# Reading a minibinder's interface with an acetyltransferase

The surface that this binder covers on its target, an acetyltransferase, consists mostly of loops, with a few strand residues among them. It offers aromatic rings, positive charges and exposed backbone.

The target sequence: MNEKKFFVHPTAVVEEEVEIGEGTRIWHFAHVRKGAKIGKNCNIGKDVYIDVGVEIGNNVKIQNGVSVYRGVKVEDDVFLGPHMTFTNDLYPRAFNEDWELVPTLVKKGASIGAHATIVCGVTIGEYAMIGAGAVVTKDVPPFGLVYGNPARLKGFVCYCGRKLKEKIGENENHIIFKCSHCGREVKIRKEDYERYLKEEDL

The starting binder, 85 residues long: MEEVMKLIRETFEEMNDLLDKLPDSSKEFIKFWKSQAAGHKEFLLNDAENAGDEDPEYLEIVVKALMLFAEVFLAYLEQHIKENQ

Predicted structure:
Amino acid sequence: MNEKKFFVHPTAVVEEEVEIGEGTRIWHFAHVRKGAKIGKNCNIGKDVYIDVGVEIGNNVKIQNGVSVYRGVKVEDDVFLGPHMTFTNDLYPRAFNEDWELVPTLVKKGASIGAHATIVCGVTIGEYAMIGAGAVVTKDVPPFGLVYGNPARLKGFVCYCGRKLKEKIGENENHIIFKCSHCGREVKIRKEDYERYLKEEDL
Amino acid sequence: MEEVMKLIRETFEEMNDLLDKLPDSSKEFIKFWKSQAAGHKEFLLNDAENAGDEDPEYLEIVVKALMLFAEVFLAYLEQHIKENQ
Repeated sequence: MNEKKFFVHPTAVVEEEVEIGEGTRIWHFAHVRKGAKIGKNCNIGKDVYIDVGVEIGNNVKIQNGVSVYRGVKVEDDVFLGPHMTFTNDLYPRAFNEDWELVPTLVKKGASIGAHATIVCGVTIGEYAMIGAGAVVTKDVPPFGLVYGNPARLKGFVCYCGRKLKEKIGENENHIIFKCSHCGREVKIRKEDYERYLKEEDL
Repeated sequence: MEEVMKLIRETFEEMNDLLDKLPDSSKEFIKFWKSQAAGHKEFLLNDAENAGDEDPEYLEIVVKALMLFAEVFLAYLEQHIKENQ
């Protein structure tokens, strides 16, 4: 009887001291480095590289050709689109052996589109959506929708990914939207909305 | 934007149809590509919807992302068939 709780394709390489959660699948030619931790029910695509000690949450989908470098942390329910790119060195030089790792955090429920680039040192807020081909150089607020190069805040999305259009109220610190697609209410920080208004005019 | 969303749906439908024609011996290949396609399809549909008609240059980027995924899929499908069937 096979008692493995996760799947690793024979062409993938999983190094020592790697933790892999139940229901996770690791596909062709993926390389998972020593000490990495991958949660439950993840889908790790073809040619994915997961660096030494990287922590990946539960229910994460990493599409083909993504490298999750050391210094990147990925929380639960994240989607990393095909061939999106992380960085971890602000001042790269081939000859520089003293380079300083700059961390990146991708928070719960965020989605990053195909071929997007995340310049290191940012936080991608919970349930944020990074459009295909975006170049992200600044923090993205929770539920933020950004795209372009450089990426600009274009609005906010619901948990379901659909753009929020209907304001139904506000309190001291938040604007409350109702999603026209799924009906859920989403609270957007007023400071983040003010940032959006400034960036919309660019 | 509705034309782009239609293109996305039709493209992934065609990809699924191609996968469904493969024999049972290809079940691992089918499972892999269906799982990759499902996530990407939903992302691209949201991406196009959120861009709307207000940003046609961005919609063009969404179409390019779709086409690149489809081209990569077709290349792998053709190689898979050649090597295994």

Every structure and binding outcome here is computed, not measured. Each trial mutates the incumbent, the best design so far, and is judged against it.

## 1. Glu28Ser and Asn50Thr

Does the binder bind better with Glu28Ser and Asn50Thr? No, it is predicted to bind far worse, and the start remains the incumbent.

Both positions lie on helix 2. Glu28 hydrogen-bonds to target His9 and rests against Trp27, while Asn50 touches target Leu145 and Lys163 and hydrogen-bonds to the backbone of Gly161 and Lys163. The variant cannot be placed reliably on the target, so its contacts are unknown, and neither mutation can be blamed alone.

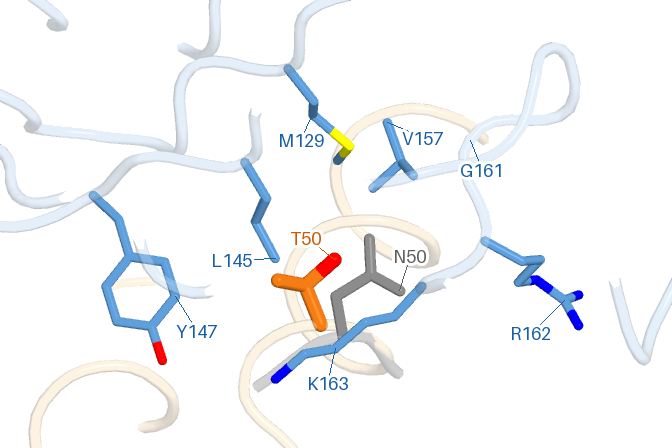
Asn50Thr is overlaid on the earlier design's pose, with the old side chain gray, the new one orange, and target residues including Leu145, Gly161 and Lys163 blue. Each close-up shows one of several predicted models, with close polar atoms joined by dashes; the text goes by what most predictions agree on, which may be fewer bonds.

## 2. Asn46Ile

How would binding shift if the binder took on Asn46Ile? It is predicted to strengthen, and this variant becomes the incumbent.

On helix 2, Asn46 touches target Met129 and Gly161 and hydrogen-bonds to Arg162 and the Cys160 backbone. Isoleucine gives up those bonds and nestles against Met129, Gly161 and Arg162. Although binder Asp47 and Glu49 lose some packing, a nonpolar side chain seems to suit this spot beside methionine.

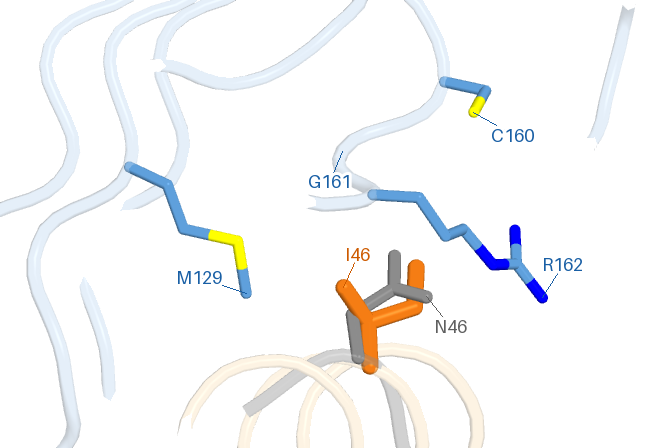
Asn46Ile is shown with target Met129, Cys160, Gly161 and Arg162.

## 3. Tyr76Asp

Would the Tyr76Asp variant bind less well than the incumbent? No, it is expected to bind about as well, and the incumbent stays.

Tyr76, on helix 3, leans on target Lys46, and aspartate makes a salt bridge there instead. Binder Phe32, Ser35 and Gln36 lose contacts, which may offset that attraction.

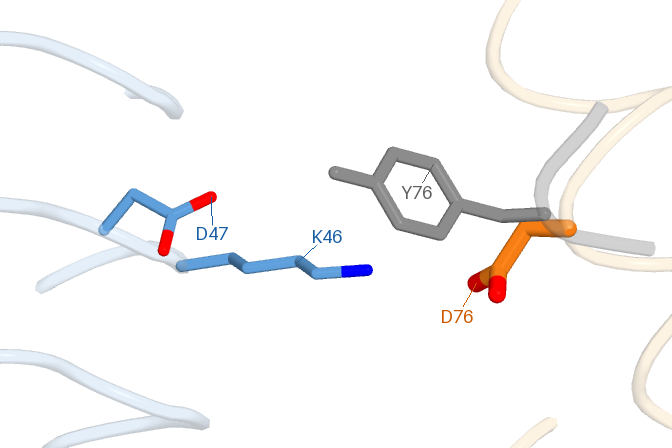
Tyr76Asp is shown with target Lys46 and Asp47.

## 4. His40Gln

How does His40Gln alter the way the binder recognises the target? Predicted recognition is essentially unchanged, so histidine stays.

Either side chain reaches target Pro82 from helix 2. Elsewhere, contacts merely trade places: binder Glu28 replaces Lys31 against target Trp27, and binder Gln36 shifts its hydrogen bond from the backbone of target Asn64 to its side chain.

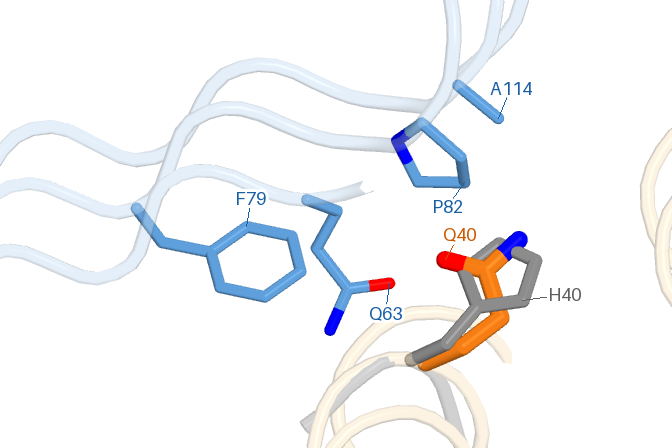
His40Gln is shown with target Gln63, Phe79, Pro82 and Ala114.

## 5. Glu42Asp

In your view, does Glu42Asp make the binder stick better? No, computed binding stays roughly where it was, and the mutation is dropped.

Neither residue makes lasting contact with the target from this helix 2 position, so shortening the acid probably matters little.

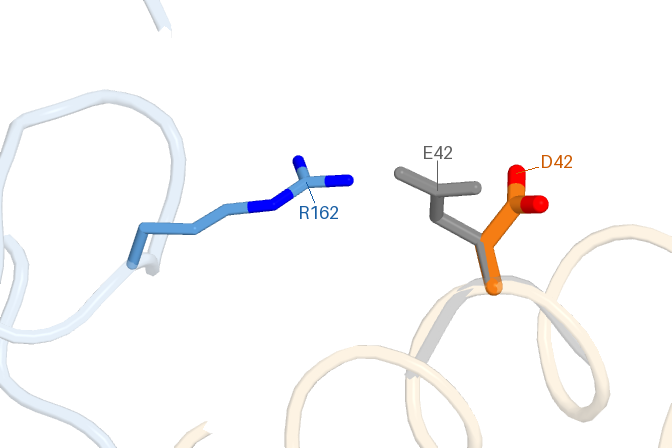
Glu42Asp is shown with target Arg162.

## 6. Asn50Asp

Does the binder hold the target better with Asn50Asp? No, predicted binding is far worse, and asparagine stays.

Aspartate still touches target Arg162 and Lys163 and bonds to the Lys163 backbone, but it loses Leu145 and the hydrogen bond to the Gly161 backbone. Asparagine's amide can donate a hydrogen bond to a backbone carbonyl, whereas a carboxylate cannot. That difference plausibly outweighs any attraction to the positive charges nearby.

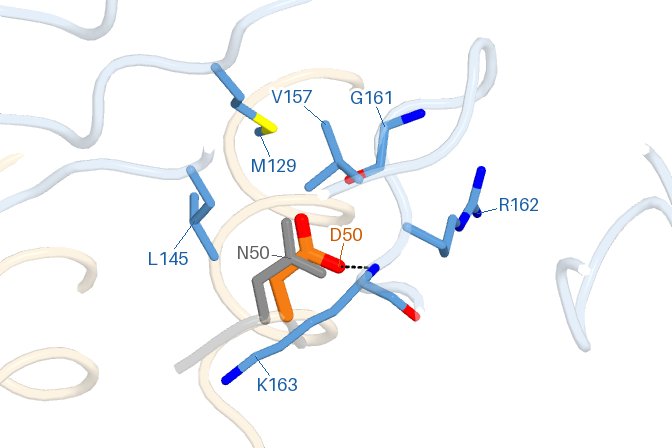
Asn50Asp is shown with target Leu145, Gly161, Arg162 and Lys163.

## 7. Tyr58Gln

How would binding shift with Tyr58Gln? It is expected to strengthen, and the mutation joins Asn46Ile in the incumbent.

Tyr58, on helix 3, lies against target Gly131 and Tyr147 and hydrogen-bonds to the Ala132 backbone. Glutamine keeps all but the Gly131 contact. Nothing new appears, so contacts alone do not explain the gain; perhaps a slimmer, flexible side chain makes the backbone bond more comfortably.

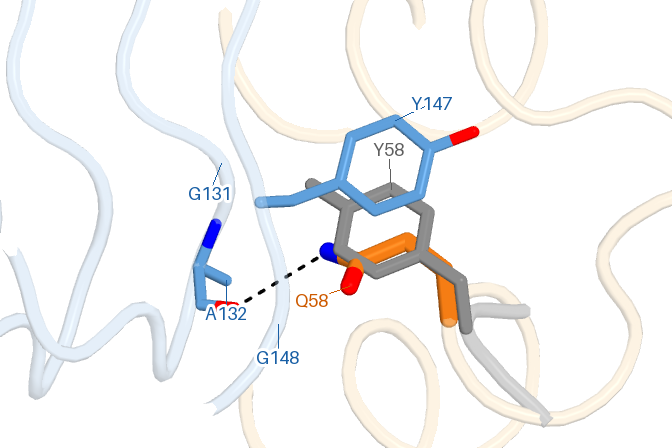
Tyr58Gln is shown with target Gly131, Ala132, Tyr147 and Gly148.

## 8. His40Glu

Would the His40Glu variant bind less well than the incumbent? No, modelled binding is about equal, and the incumbent stands.

Glutamate touches target Pro82 as histidine does, though binder Gln36 loses its bond to the backbone of target Asn64. With histidine, glutamine and glutamate faring alike, charge seems unimportant here.

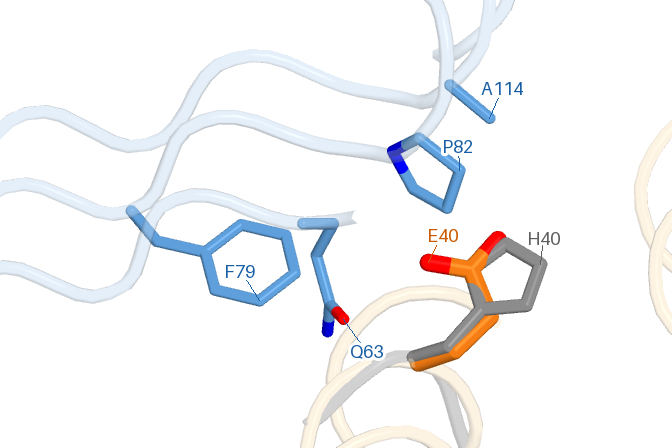
His40Glu is shown with target Gln63, Phe79, Pro82 and Ala114.

## 9. Lys31Glu and Val72Glu

How do Lys31Glu and Val72Glu alter recognition of the target? It is predicted to improve, and both enter the incumbent.

On helix 2, Glu31 keeps lysine's contact with target Trp27 and adds a salt bridge to Arg25. On helix 3, where valine has no steady partner, Glu72 forms a salt bridge with target Lys46 and a hydrogen bond with His83. Matching the target's positive charges is the likely benefit, but the credit belongs to the pair.

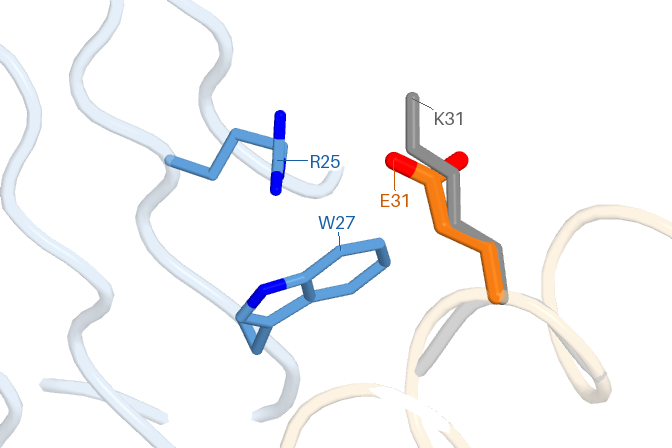
Lys31Glu is shown with target Arg25 and Trp27.

## 10. Glu28Asp and Gln36Glu

What do you think: do Glu28Asp and Gln36Glu make the binder stick better? No, predicted binding hardly moves, and neither is kept.

Both sit on helix 2. Glu28 only grazes the target, whereas Asp28 settles against target His9. Glu36 retains glutamine's contacts with target Gln63 and Asn64 and adds hydrogen bonds to Asn43 and Gln63. Binder Ser35, however, loses its own bond to target Asn43, so the changes may cancel.

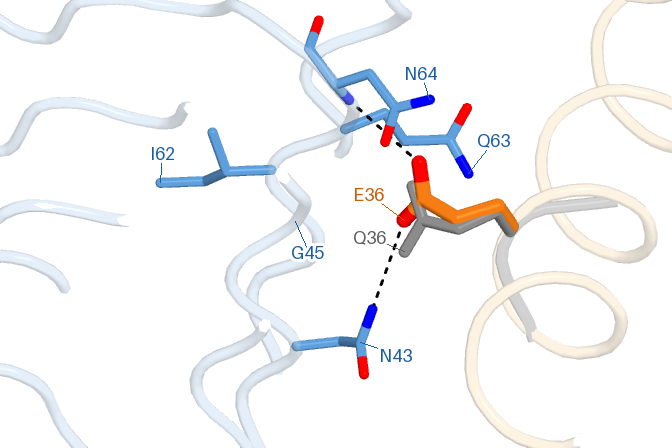
Gln36Glu is shown with target Asn43, Gln63 and Asn64.

## 11. Leu68Ile

Does the binder bind better with Leu68Ile? No, computed binding is about the same, so leucine remains.

Both isomers rest against target His115 from helix 3, suggesting that this contact tolerates either branching pattern.

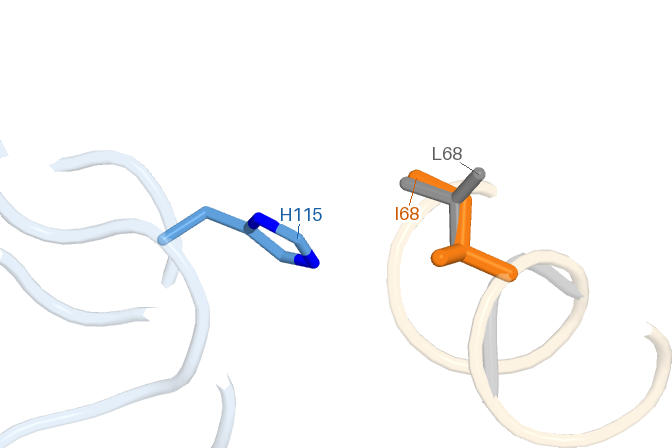
Leu68Ile is shown with target His115.

## 12. Glu60Ala

How would binding shift if the binder took on Glu60Ala? It is not expected to shift, and the incumbent carries on.

This helix 3 position has no stable target contact before or after, which probably explains the indifference.

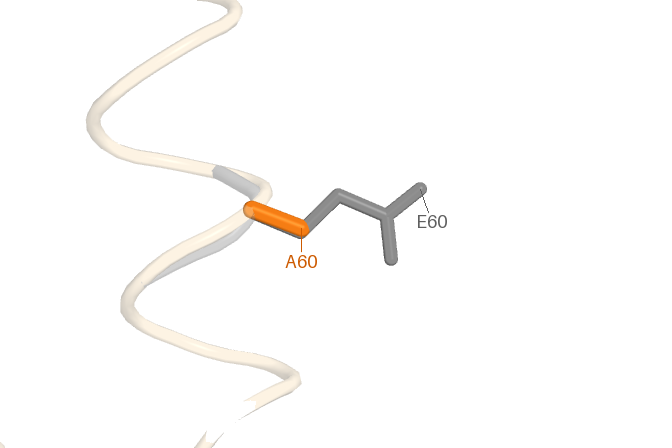
Glu60Ala is shown with no target residue close enough to be drawn.

## 13. Phe32Tyr and Tyr76Asp

Would a variant with Phe32Tyr and Tyr76Asp bind less well than the incumbent? No, it is predicted to bind about as well, and neither mutation is adopted.

Phe32, on helix 2, sits against target Trp27, His28, Gly45 and Lys46. Tyrosine loses His28 but hydrogen-bonds to target Asn64 and the Lys46 backbone. Binder Asp76 again swaps packing for a salt bridge with target Lys46. The added polar contacts may only repay the cost of shedding water.

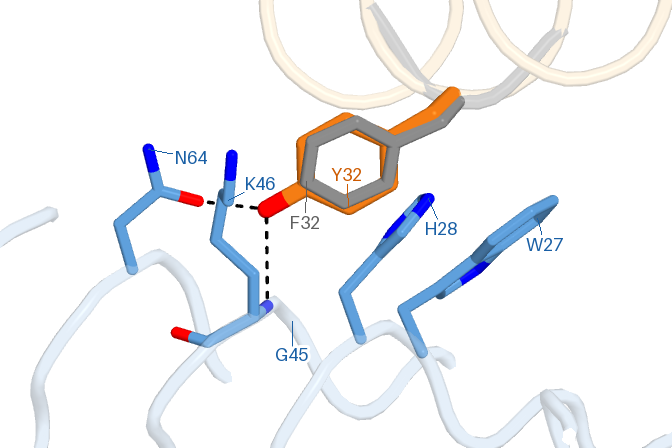
Phe32Tyr is shown with target Trp27, His28, Gly45, Lys46 and Asn64.

## 14. Tyr76Trp

How does Tyr76Trp alter recognition? Modelled recognition is much the same, and tyrosine stays.

The larger ring keeps the contact with target Lys46 and also reaches His28 and Phe29, while binder Trp33 and Glu72 gain packing against that lysine. The contacts do not explain why this brings no advantage.

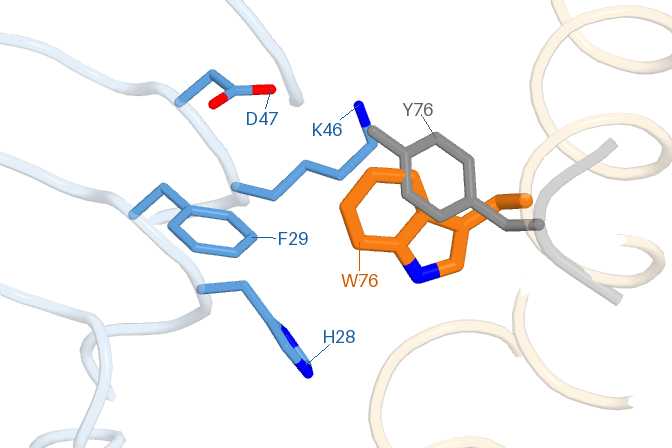
Tyr76Trp is shown with target His28, Phe29, Lys46 and Asp47.

## 15. Phe43His

Would you say Phe43His makes the binder stick better? No, predicted binding stays roughly level, and phenylalanine is retained.

From helix 2, Phe43 covers target Phe79, Ser111, Ile112, Gly113 and Met129. Histidine lets go of Ser111 and Ile112 but hydrogen-bonds to the backbone of target Ile130, which may compensate.

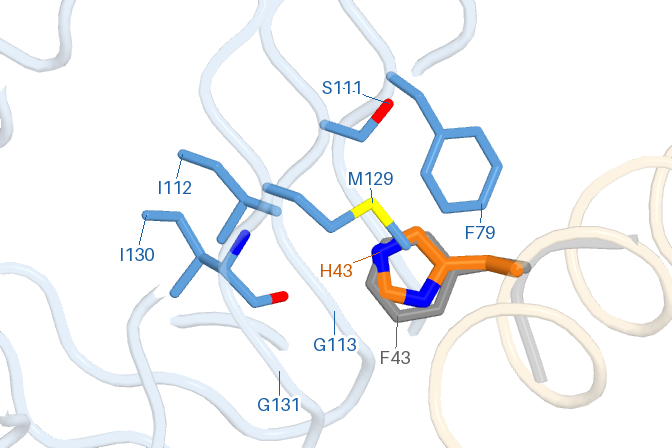
Phe43His is shown with target Phe79, Gly113, Met129 and Ile130.

## What the target wants

The best design comes from trial 9 and carries Lys31Glu, Asn46Ile, Tyr58Gln and Val72Glu. It is predicted to bind far better than the start, with a confidently modelled interface.

Its sequence: MEEVMKLIRETFEEMNDLLDKLPDSSKEFIEFWKSQAAGHKEFLLIDAENAGDEDPEQLEIVVKALMLFAEEFLAYLEQHIKENQ

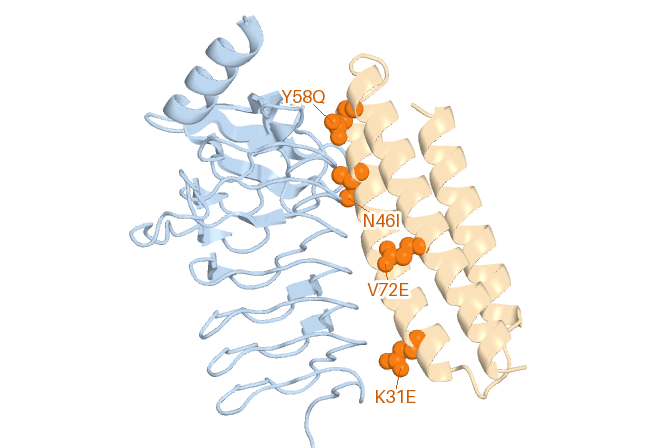
The whole final complex is shown with the target pale blue, the binder pale orange, and side chains that differ from the start as orange spheres.

Binder helices 2 and 3 carry the interface. The predictions favor neutral amides facing the target's backbone, at binder Asn50 and Gln58, and nonpolar isoleucine at position 46 beside target Met129. They also favor glutamates at 31 and 72, tested only together, opposite target Arg25 and Lys46.

Rings at binder positions 32 and 43 supply broad packing, with tyrosine and histidine, respectively, tolerated in place of phenylalanine. Positions 40 and 76 accept varied chemistry, and extra contacts alone do not guarantee stronger predicted binding. Above all, the predictions argue against replacing Asn50: aspartate fares far worse, as does threonine when combined with Glu28Ser.